# Designing a minibinder against a penicillin-binding C-terminal domain

The target is a penicillin-binding C-terminal domain-containing protein from unclassified Elusimicrobiota, possibly just one domain of it.

Target sequence: MSKIAERLAVEKTTHINIAYPIEGEIVSSPHYTFQIGTAPEAMRVAVSIDGGEWQPCREALGLWWHDWQDYQPGRHQIQVRIEKERGRMEISPIRRFLVQF

Starting binder sequence: QTALDVLKEIKESGKAKEYDPIFDELIEVFGKEDATSKDKKEAAKRAEEKAKKLGKSEDIIKAFALLGAAYEKPNEQYGLNVLRVLRSLLAQ

Predicted complex (target, then binder):
Amino acid sequence: MSKIAERLAVEKTTHINIAYPIEGEIVSSPHYTFQIGTAPEAMRVAVSIDGGEWQPCREALGLWWHDWQDYQPGRHQIQVRIEKERGRMEISPIRRFLVQF
Amino acid sequence: QTALDVLKEIKESGKAKEYDPIFDELIEVFGKEDATSKDKKEAAKRAEEKAKKLGKSEDIIKAFALLGAAYEKPNEQYGLNVLRVLRSLLAQ
């Protein structure tokens, strides 16, 4: 785990930090990328968009990323799930944001 | 907030002065009204190479590499978020 991921996780939350989108963010682009920080013990990360199926995030720079496109204007939400050692799972609170284009 | 905004913020912070030539060039390219995604990708690749020559943190070098990757099939939001990570790295 890189120092970036450890520092961001400690500064933002204990286990899951949805860095982007911020709560209530307005997305006006046709493509978006979720940025998620976690505590170092996270082994896998997935995101659920609008209550949909869990989709995996990719790891880069000690952070977790998921690209999103083909979405409609309006209110949206995500939750993040992490898998830790011994198969333990944690799920974030809902992060709400808005798409306007 | 745009990628250019974050680049300027990094430079103006004064916390990464050894990178000033790199950020000056990135700001120049990203600030051009007619800059293409190819222009931005190539500028990020030059920044990566210059960062390698400085012998600095692998995470900083990788951040410049990912910035370049963000402009291949351009994903402006990914590029912006990579720059936000780079800003955090350089503020340490």

All structures and outcomes here are computed predictions, and no binding has been measured.

## Step 1

If the binder carried Lys62→Val + Asn75→Glu, would it be predicted to lose grip on the target?

Result: Yes, its predicted grip loosens greatly, and no reliable complex emerges. In the starting binder, Lys62 rests against target Leu61, and the loop residue Asn75 hydrogen-bonds to target Thr33. Longer, charged glutamate may not reproduce that bond, though either replacement could be responsible.

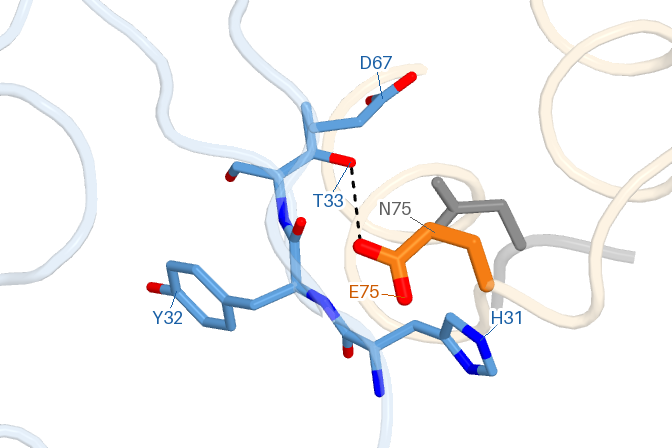
Asn75→Glu near target His31, Tyr32, Thr33 and Asp67, with the old side chain gray, the new one orange and target residues blue. These views use one predicted model apiece and draw its polar contacts as dashes; the text goes by what most predictions agree on, which may be fewer bonds.

## Step 2

Good or bad for predicted binding: Asn75→Lys + Asn81→Trp + Arg84→Ile + Ser88→Phe?

Result: Very bad, with no dependable pose. Besides changing Asn75, this replaces three residues of binder helix 5. Asn81 lies against target Tyr20 and Trp65 and hydrogen-bonds to the Thr33 backbone, Arg84 leans on target Tyr20, and Ser88 grazes target Leu8. Tryptophan may be too bulky for position 81.

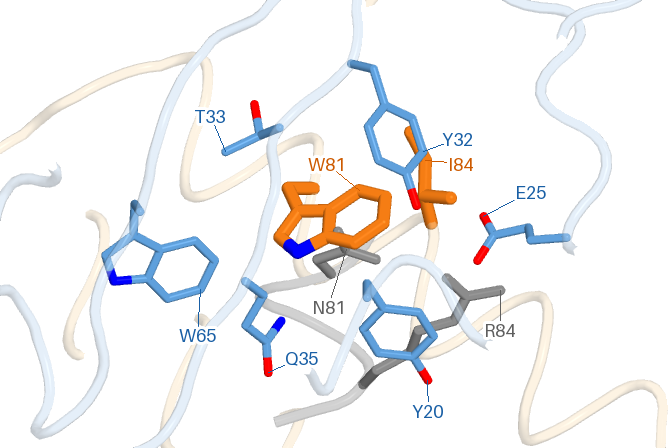
Asn81→Trp and Arg84→Ile with target Tyr20, Glu25, Tyr32, Thr33, Gln35 and Trp65.

## Step 3

Does Asp59→Asn + Arg84→Tyr hurt predicted binding?

Result: Yes, severely, and the binder's placement becomes uncertain. Asp59, in helix 4, contacts target Ile4, and asparagine keeps its shape without its charge. Tyrosine is the larger change, putting a rigid ring where flexible arginine meets target Tyr20.

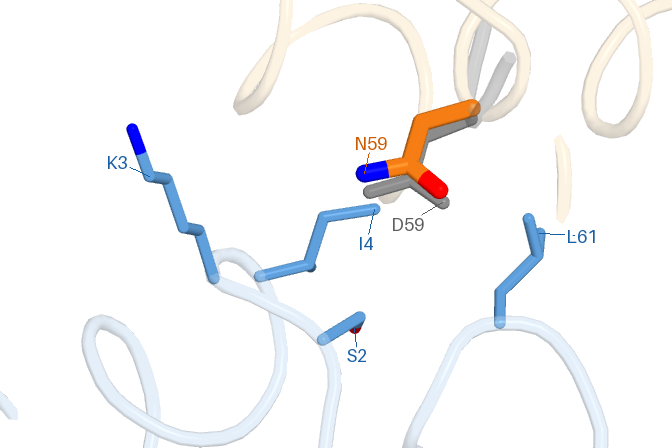
Asp59→Asn, overlaid on the earlier pose, with target Ser2, Lys3, Ile4 and Leu61.

## Step 4

How does Lys62→Tyr + Ala63→Lys + Leu66→Ile + Asn81→Thr stack up against the working design, still the starting binder, on predicted binding?

Result: Far behind it, without a credible pose. Binder residues 62, 63 and 66 all nestle against target Leu61, so reshaping them together may spoil that fit. The shorter threonine also alters the side chain facing target Tyr20 and Trp65.

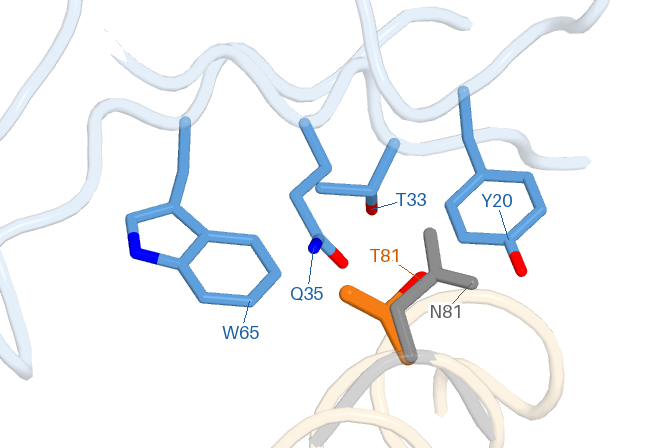
Asn81→Thr, overlaid on the earlier pose, with target Tyr20, Thr33, Gln35 and Trp65.

## Step 5

Would Gln77→Val be a predicted gain or loss for binding?

Result: A large gain, and this becomes the working design. Both side chains, in helix 5, press against target Tyr32, while binder Ala63 loses its contact with target Leu61. Compact, nonpolar valine may suit the aromatic ring in this setting, but the contacts alone do not explain so large a change.

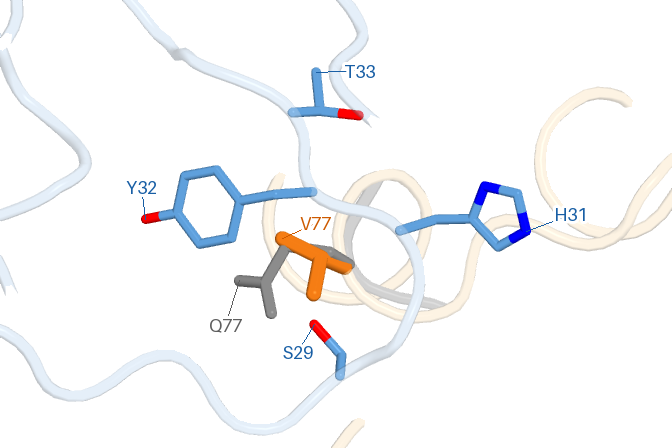
Gln77→Val with target Ser29, His31, Tyr32 and Thr33.

## Step 6

How is Lys45→Ala + Asp59→Asn + Val77→Gln + Ser88→Asp expected to fare against the working design?

Result: Much worse, although the contacts hardly change. Binder positions 45 and 88 make no lasting contact with the target, 59 still brushes target Leu61, and 77 still meets target Tyr32. Undoing the helpful valine is the likeliest cause, though the other replacements may contribute.

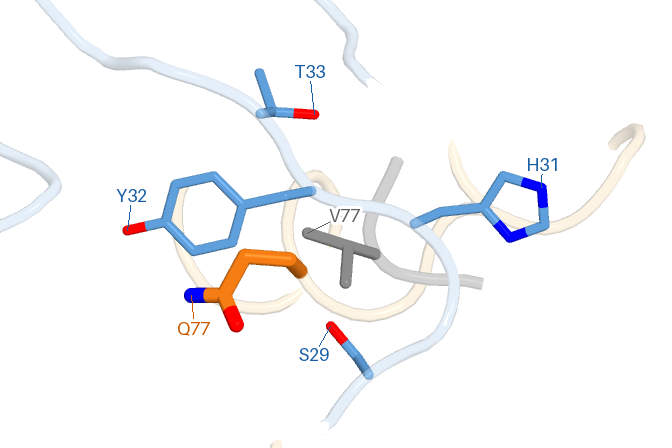
Val77→Gln with target Ser29, His31, Tyr32 and Thr33.

## Step 7

With Pro74→Gly + Asn81→Phe, would the binder be expected to lose its grip?

Result: Yes, the predicted grip is far weaker, with no settled pose. Pro74 only skims target His31, but glycine could slacken the loop that carries Asn75. Phenylalanine removes Asn81's bond to the target's Thr33 backbone and may crowd target Tyr20 and Trp65.

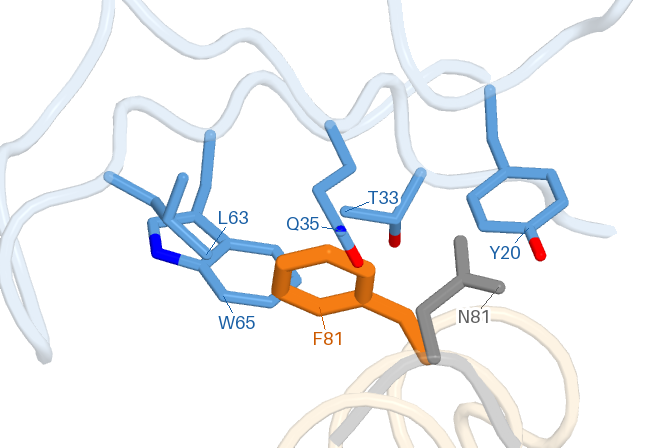
Asn81→Phe, overlaid on the earlier pose, with target Tyr20, Thr33, Gln35, Leu63 and Trp65.

## Step 8

Is Pro74→Ala + Arg84→Gln good or bad for predicted binding?

Result: Very bad, and the complex cannot be modelled reliably. Glutamine is shorter than arginine and uncharged, so it may engage target Tyr20 less well. The effect of losing the loop proline near target His31 cannot be separated from this.

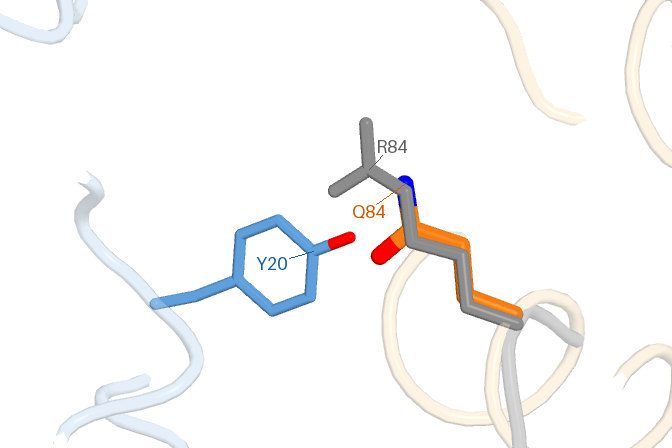
Arg84→Gln, overlaid on the earlier pose, with target Tyr20.

## Step 9

Is Val77→Lys + Asn81→Trp predicted to hurt binding?

Result: Yes, badly, leaving no trustworthy pose. Lysine brings a long, charged chain to where valine meets target Tyr32. One helical turn away, position 81 again takes a large ring, which strengthens the suspicion that space beside target Tyr20 and Trp65 is limited.

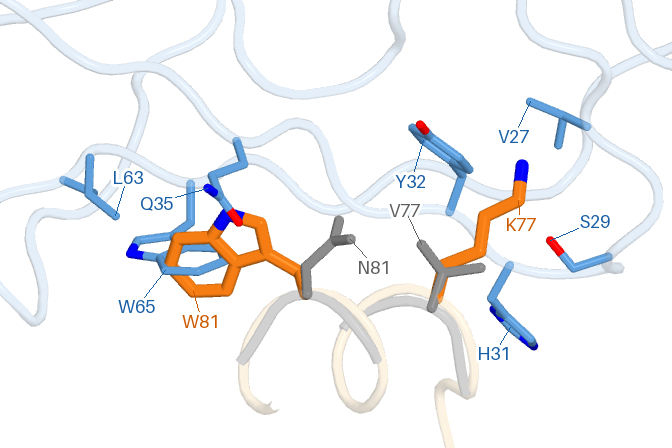
Asn81→Trp and Val77→Lys, overlaid on the earlier pose, with target Val27, Ser29, His31, Tyr32, Gln35, Leu63 and Trp65.

## Step 10

Where does Lys17→Pro + Gly68→Ala + Lys73→Met + Pro74→Lys stand on predicted binding relative to the working design?

Result: Far behind, with no clear placement on the target. Binder Lys17, Gly68 and Lys73 have no persistent target contact, and Pro74 only grazes target His31. Lost contacts therefore explain little, and the effect may run through the binder's own shape.

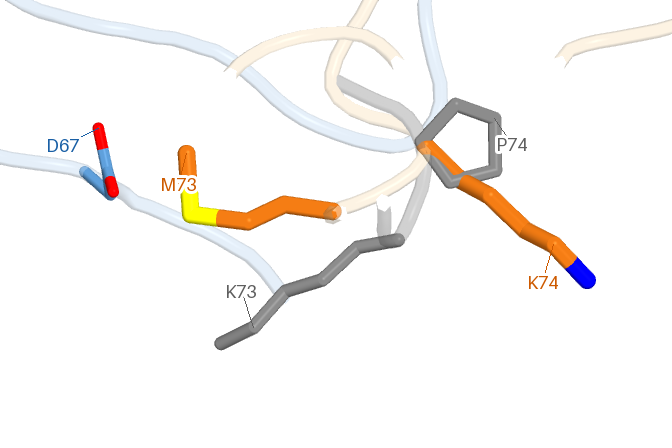
Lys73→Met and Pro74→Lys, overlaid on the earlier pose, with target Asp67.

## Step 11

Would Leu66→Tyr + Tyr78→Phe + Arg84→Asn + Val85→Pro bring a gain or a loss in modelled binding?

Result: A large loss, with no convincing pose. Binder Tyr78 lies against target Thr33, Arg58 and Trp65 and hydrogen-bonds to Arg58, a bond phenylalanine's ring cannot make. Val85 covers target Leu61, Leu63 and Trp65, and proline there could kink helix 5. The contacts with target Leu61 and Tyr20 from positions 66 and 84 are also at risk.

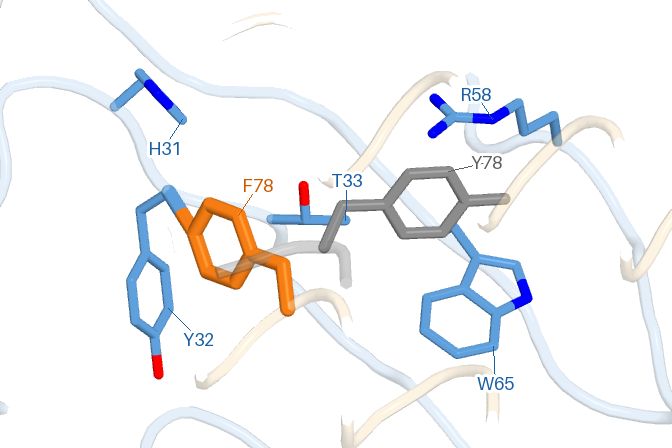
Tyr78→Phe with target His31, Tyr32, Thr33, Arg58 and Trp65.

## Step 12

Briefly, how does Lys62→Glu + Pro74→Gln fare in the prediction compared with the working design?

Result: It fares better, and both replacements join Val77 in the working design. Glu62 still rests on target Leu61, and Gln74 still skims target His31. Elsewhere, binder Ala63 regains target Leu61, and binder Lys73 forms a salt bridge with target Asp67, though it also nears the like-charged Arg58. Binder Asn81 loses target Trp65 and its bond to the Thr33 backbone. The binder seems to settle differently, and neither replacement can take the credit alone.

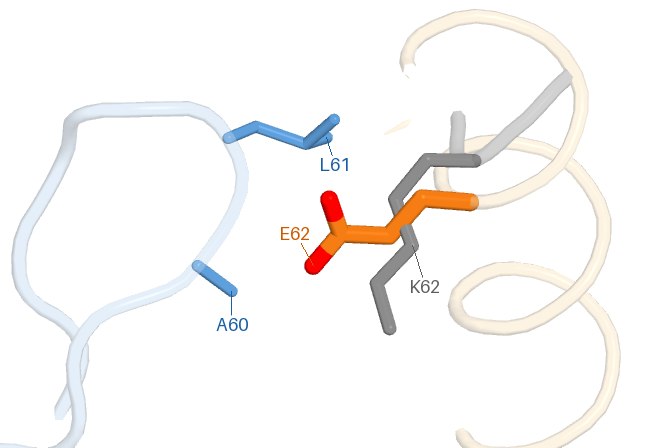
Lys62→Glu with target Ala60 and Leu61.

## Step 13

Would a binder with Glu62→Lys + Tyr78→Trp + Arg84→Asn + Leu89→Val lose grip in the model?

Result: Yes, its predicted grip loosens sharply, and the pose is unresolved. Tryptophan is larger than Tyr78 and lacks the hydroxyl that can bond to target Arg58. Asparagine may fall short of target Tyr20. The other two replacements sit by target Leu61, which Leu89 touches only lightly.

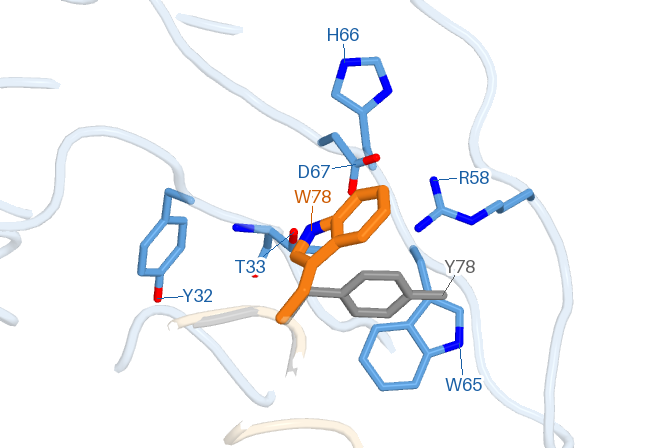
Tyr78→Trp, overlaid on the earlier pose, with target Tyr32, Thr33, Arg58, Trp65, His66 and Asp67.

## Step 14

Good or bad for expected binding: Val77→Glu + Arg84→Tyr?

Result: Very bad, with no reliable binding mode. Glutamate brings a negative charge against target Tyr32, where shedding water could be costly. Tyrosine again displaces arginine from target Tyr20, so either change could account for the loss.

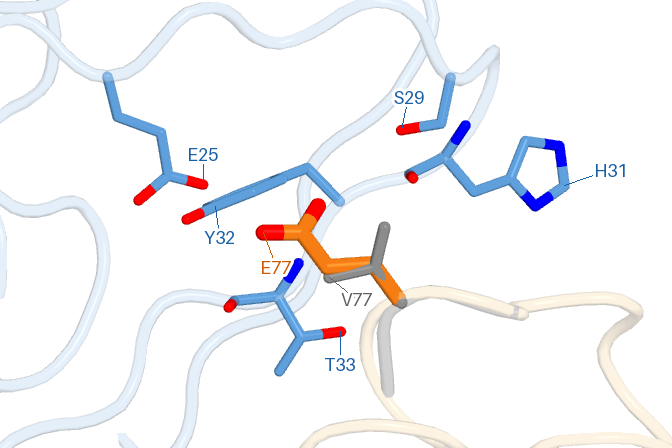
Val77→Glu, overlaid on the earlier pose, with target Glu25, Ser29, His31, Tyr32 and Thr33.

## Step 15

Does Glu62→Arg + Asn75→Tyr harm modelled binding?

Result: Yes, greatly, and no firm pose remains. Binder Asn75 now lies against target His31 as well as bonding to Thr33, a fit that a large ring probably cannot copy. Arginine also reverses the charge beside target Leu61.

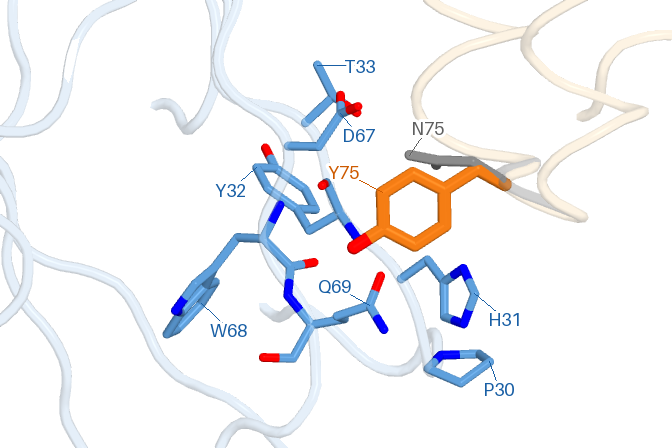
Asn75→Tyr, overlaid on the earlier pose, with target Pro30, His31, Tyr32, Thr33, Asp67, Trp68 and Gln69.

## Step 16

How does Lys17→Pro + Asp59→Asn + Val77→Gln + Asn81→Leu compare with the working design on predicted binding?

Result: Ahead of it, and all four replacements carry forward. Leu81 contacts both target Tyr20 and Trp65, where Asn81 had kept only Tyr20, and a medium-sized hydrophobic chain plausibly suits those rings. Gln77 stays on target Tyr32 and adds a hydrogen bond to the Thr33 backbone. Binder Arg84 stops lying against target Tyr20 but hydrogen-bonds to it. Pro17 is away from the interface, and Asn59 just brushes target Leu61.

Glutamine may work here, unlike in step 6, because it supplies the backbone bond while leucine supplies the packing. No variant isolates that pairing.

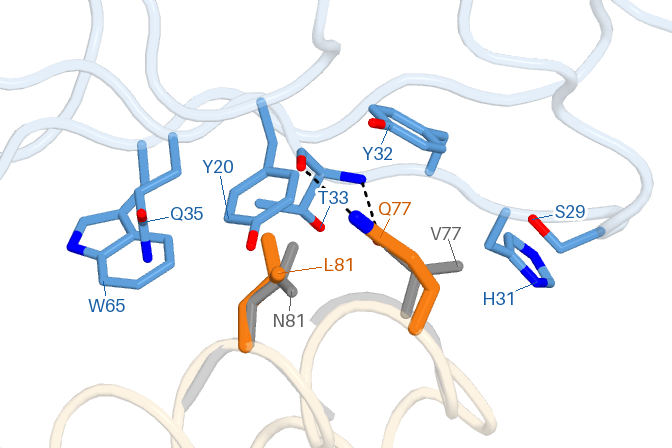
Val77→Gln and Asn81→Leu with target Tyr20, Ser29, His31, Tyr32, Thr33, Gln35 and Trp65.

## Step 17

Would Glu62→Lys + Asn75→Gln + Gln77→His + Arg84→Gln be a gain or a loss for predicted binding?

Result: A large loss, with the binder's position in doubt. Three hydrogen-bonding side chains change at once: Asn75 and Gln77, which hold target Thr33, and Arg84, which holds target Tyr20. Their substitutes are polar too, but probably have the wrong reach or geometry. The charge beside target Leu61 also flips.

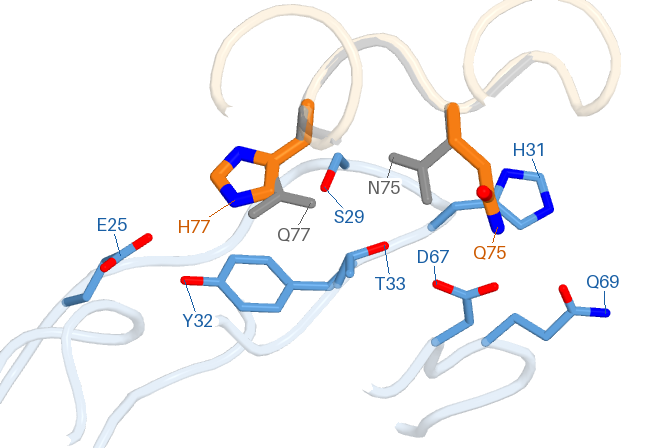
Gln77→His and Asn75→Gln, overlaid on the earlier pose, with target Glu25, Ser29, His31, Tyr32, Thr33, Asp67 and Gln69.

## What this target wants from a binder

The best design comes from step 16 and is predicted to bind far better than the start, with a confidently modelled interface. It differs by Lys17→Pro + Asp59→Asn + Lys62→Glu + Pro74→Gln + Asn81→Leu.

Final binder sequence: QTALDVLKEIKESGKAPEYDPIFDELIEVFGKEDATSKDKKEAAKRAEEKAKKLGKSENIIEAFALLGAAYEKQNEQYGLLVLRVLRSLLAQ

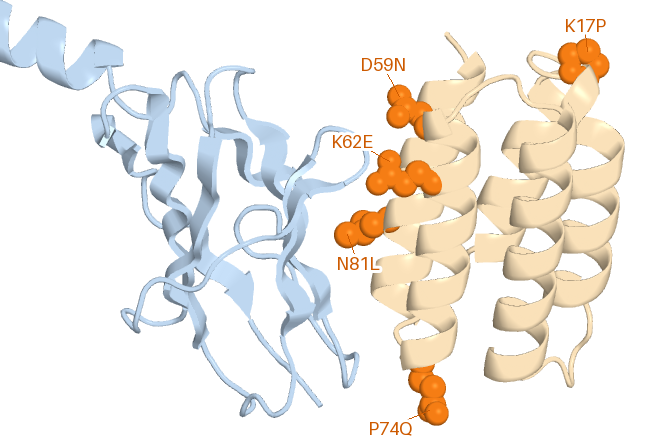
The whole final complex, with the target pale blue, the binder pale orange and side chains that differ from the start as orange spheres.

The predictions favor hydrophobic packing from helix 5 onto the target's strands. Binder Leu81 meets target Tyr20 and Trp65, Val85 meets target Leu61 and Trp65, and Tyr78 covers target Thr33 and Trp65 while bonding to Arg58. From helix 4, Glu62, Ala63 and Leu66 surround the target's loop residue Leu61.

They also favor well-placed polar partners: binder Asn75 and Gln77 for target Thr33, Arg84 for target Tyr20, and Lys73 for target Asp67. Position 77 takes an uncharged side chain against target Tyr32, with valine preferred alongside Asn81 and glutamine working alongside Leu81.

The predictions disfavor aromatic rings at binder position 81, charges at 77, proline at 85, and replacing Asn75, Tyr78 or Arg84. Each of these appears only in combination with other replacements, so the individual cautions remain inferences.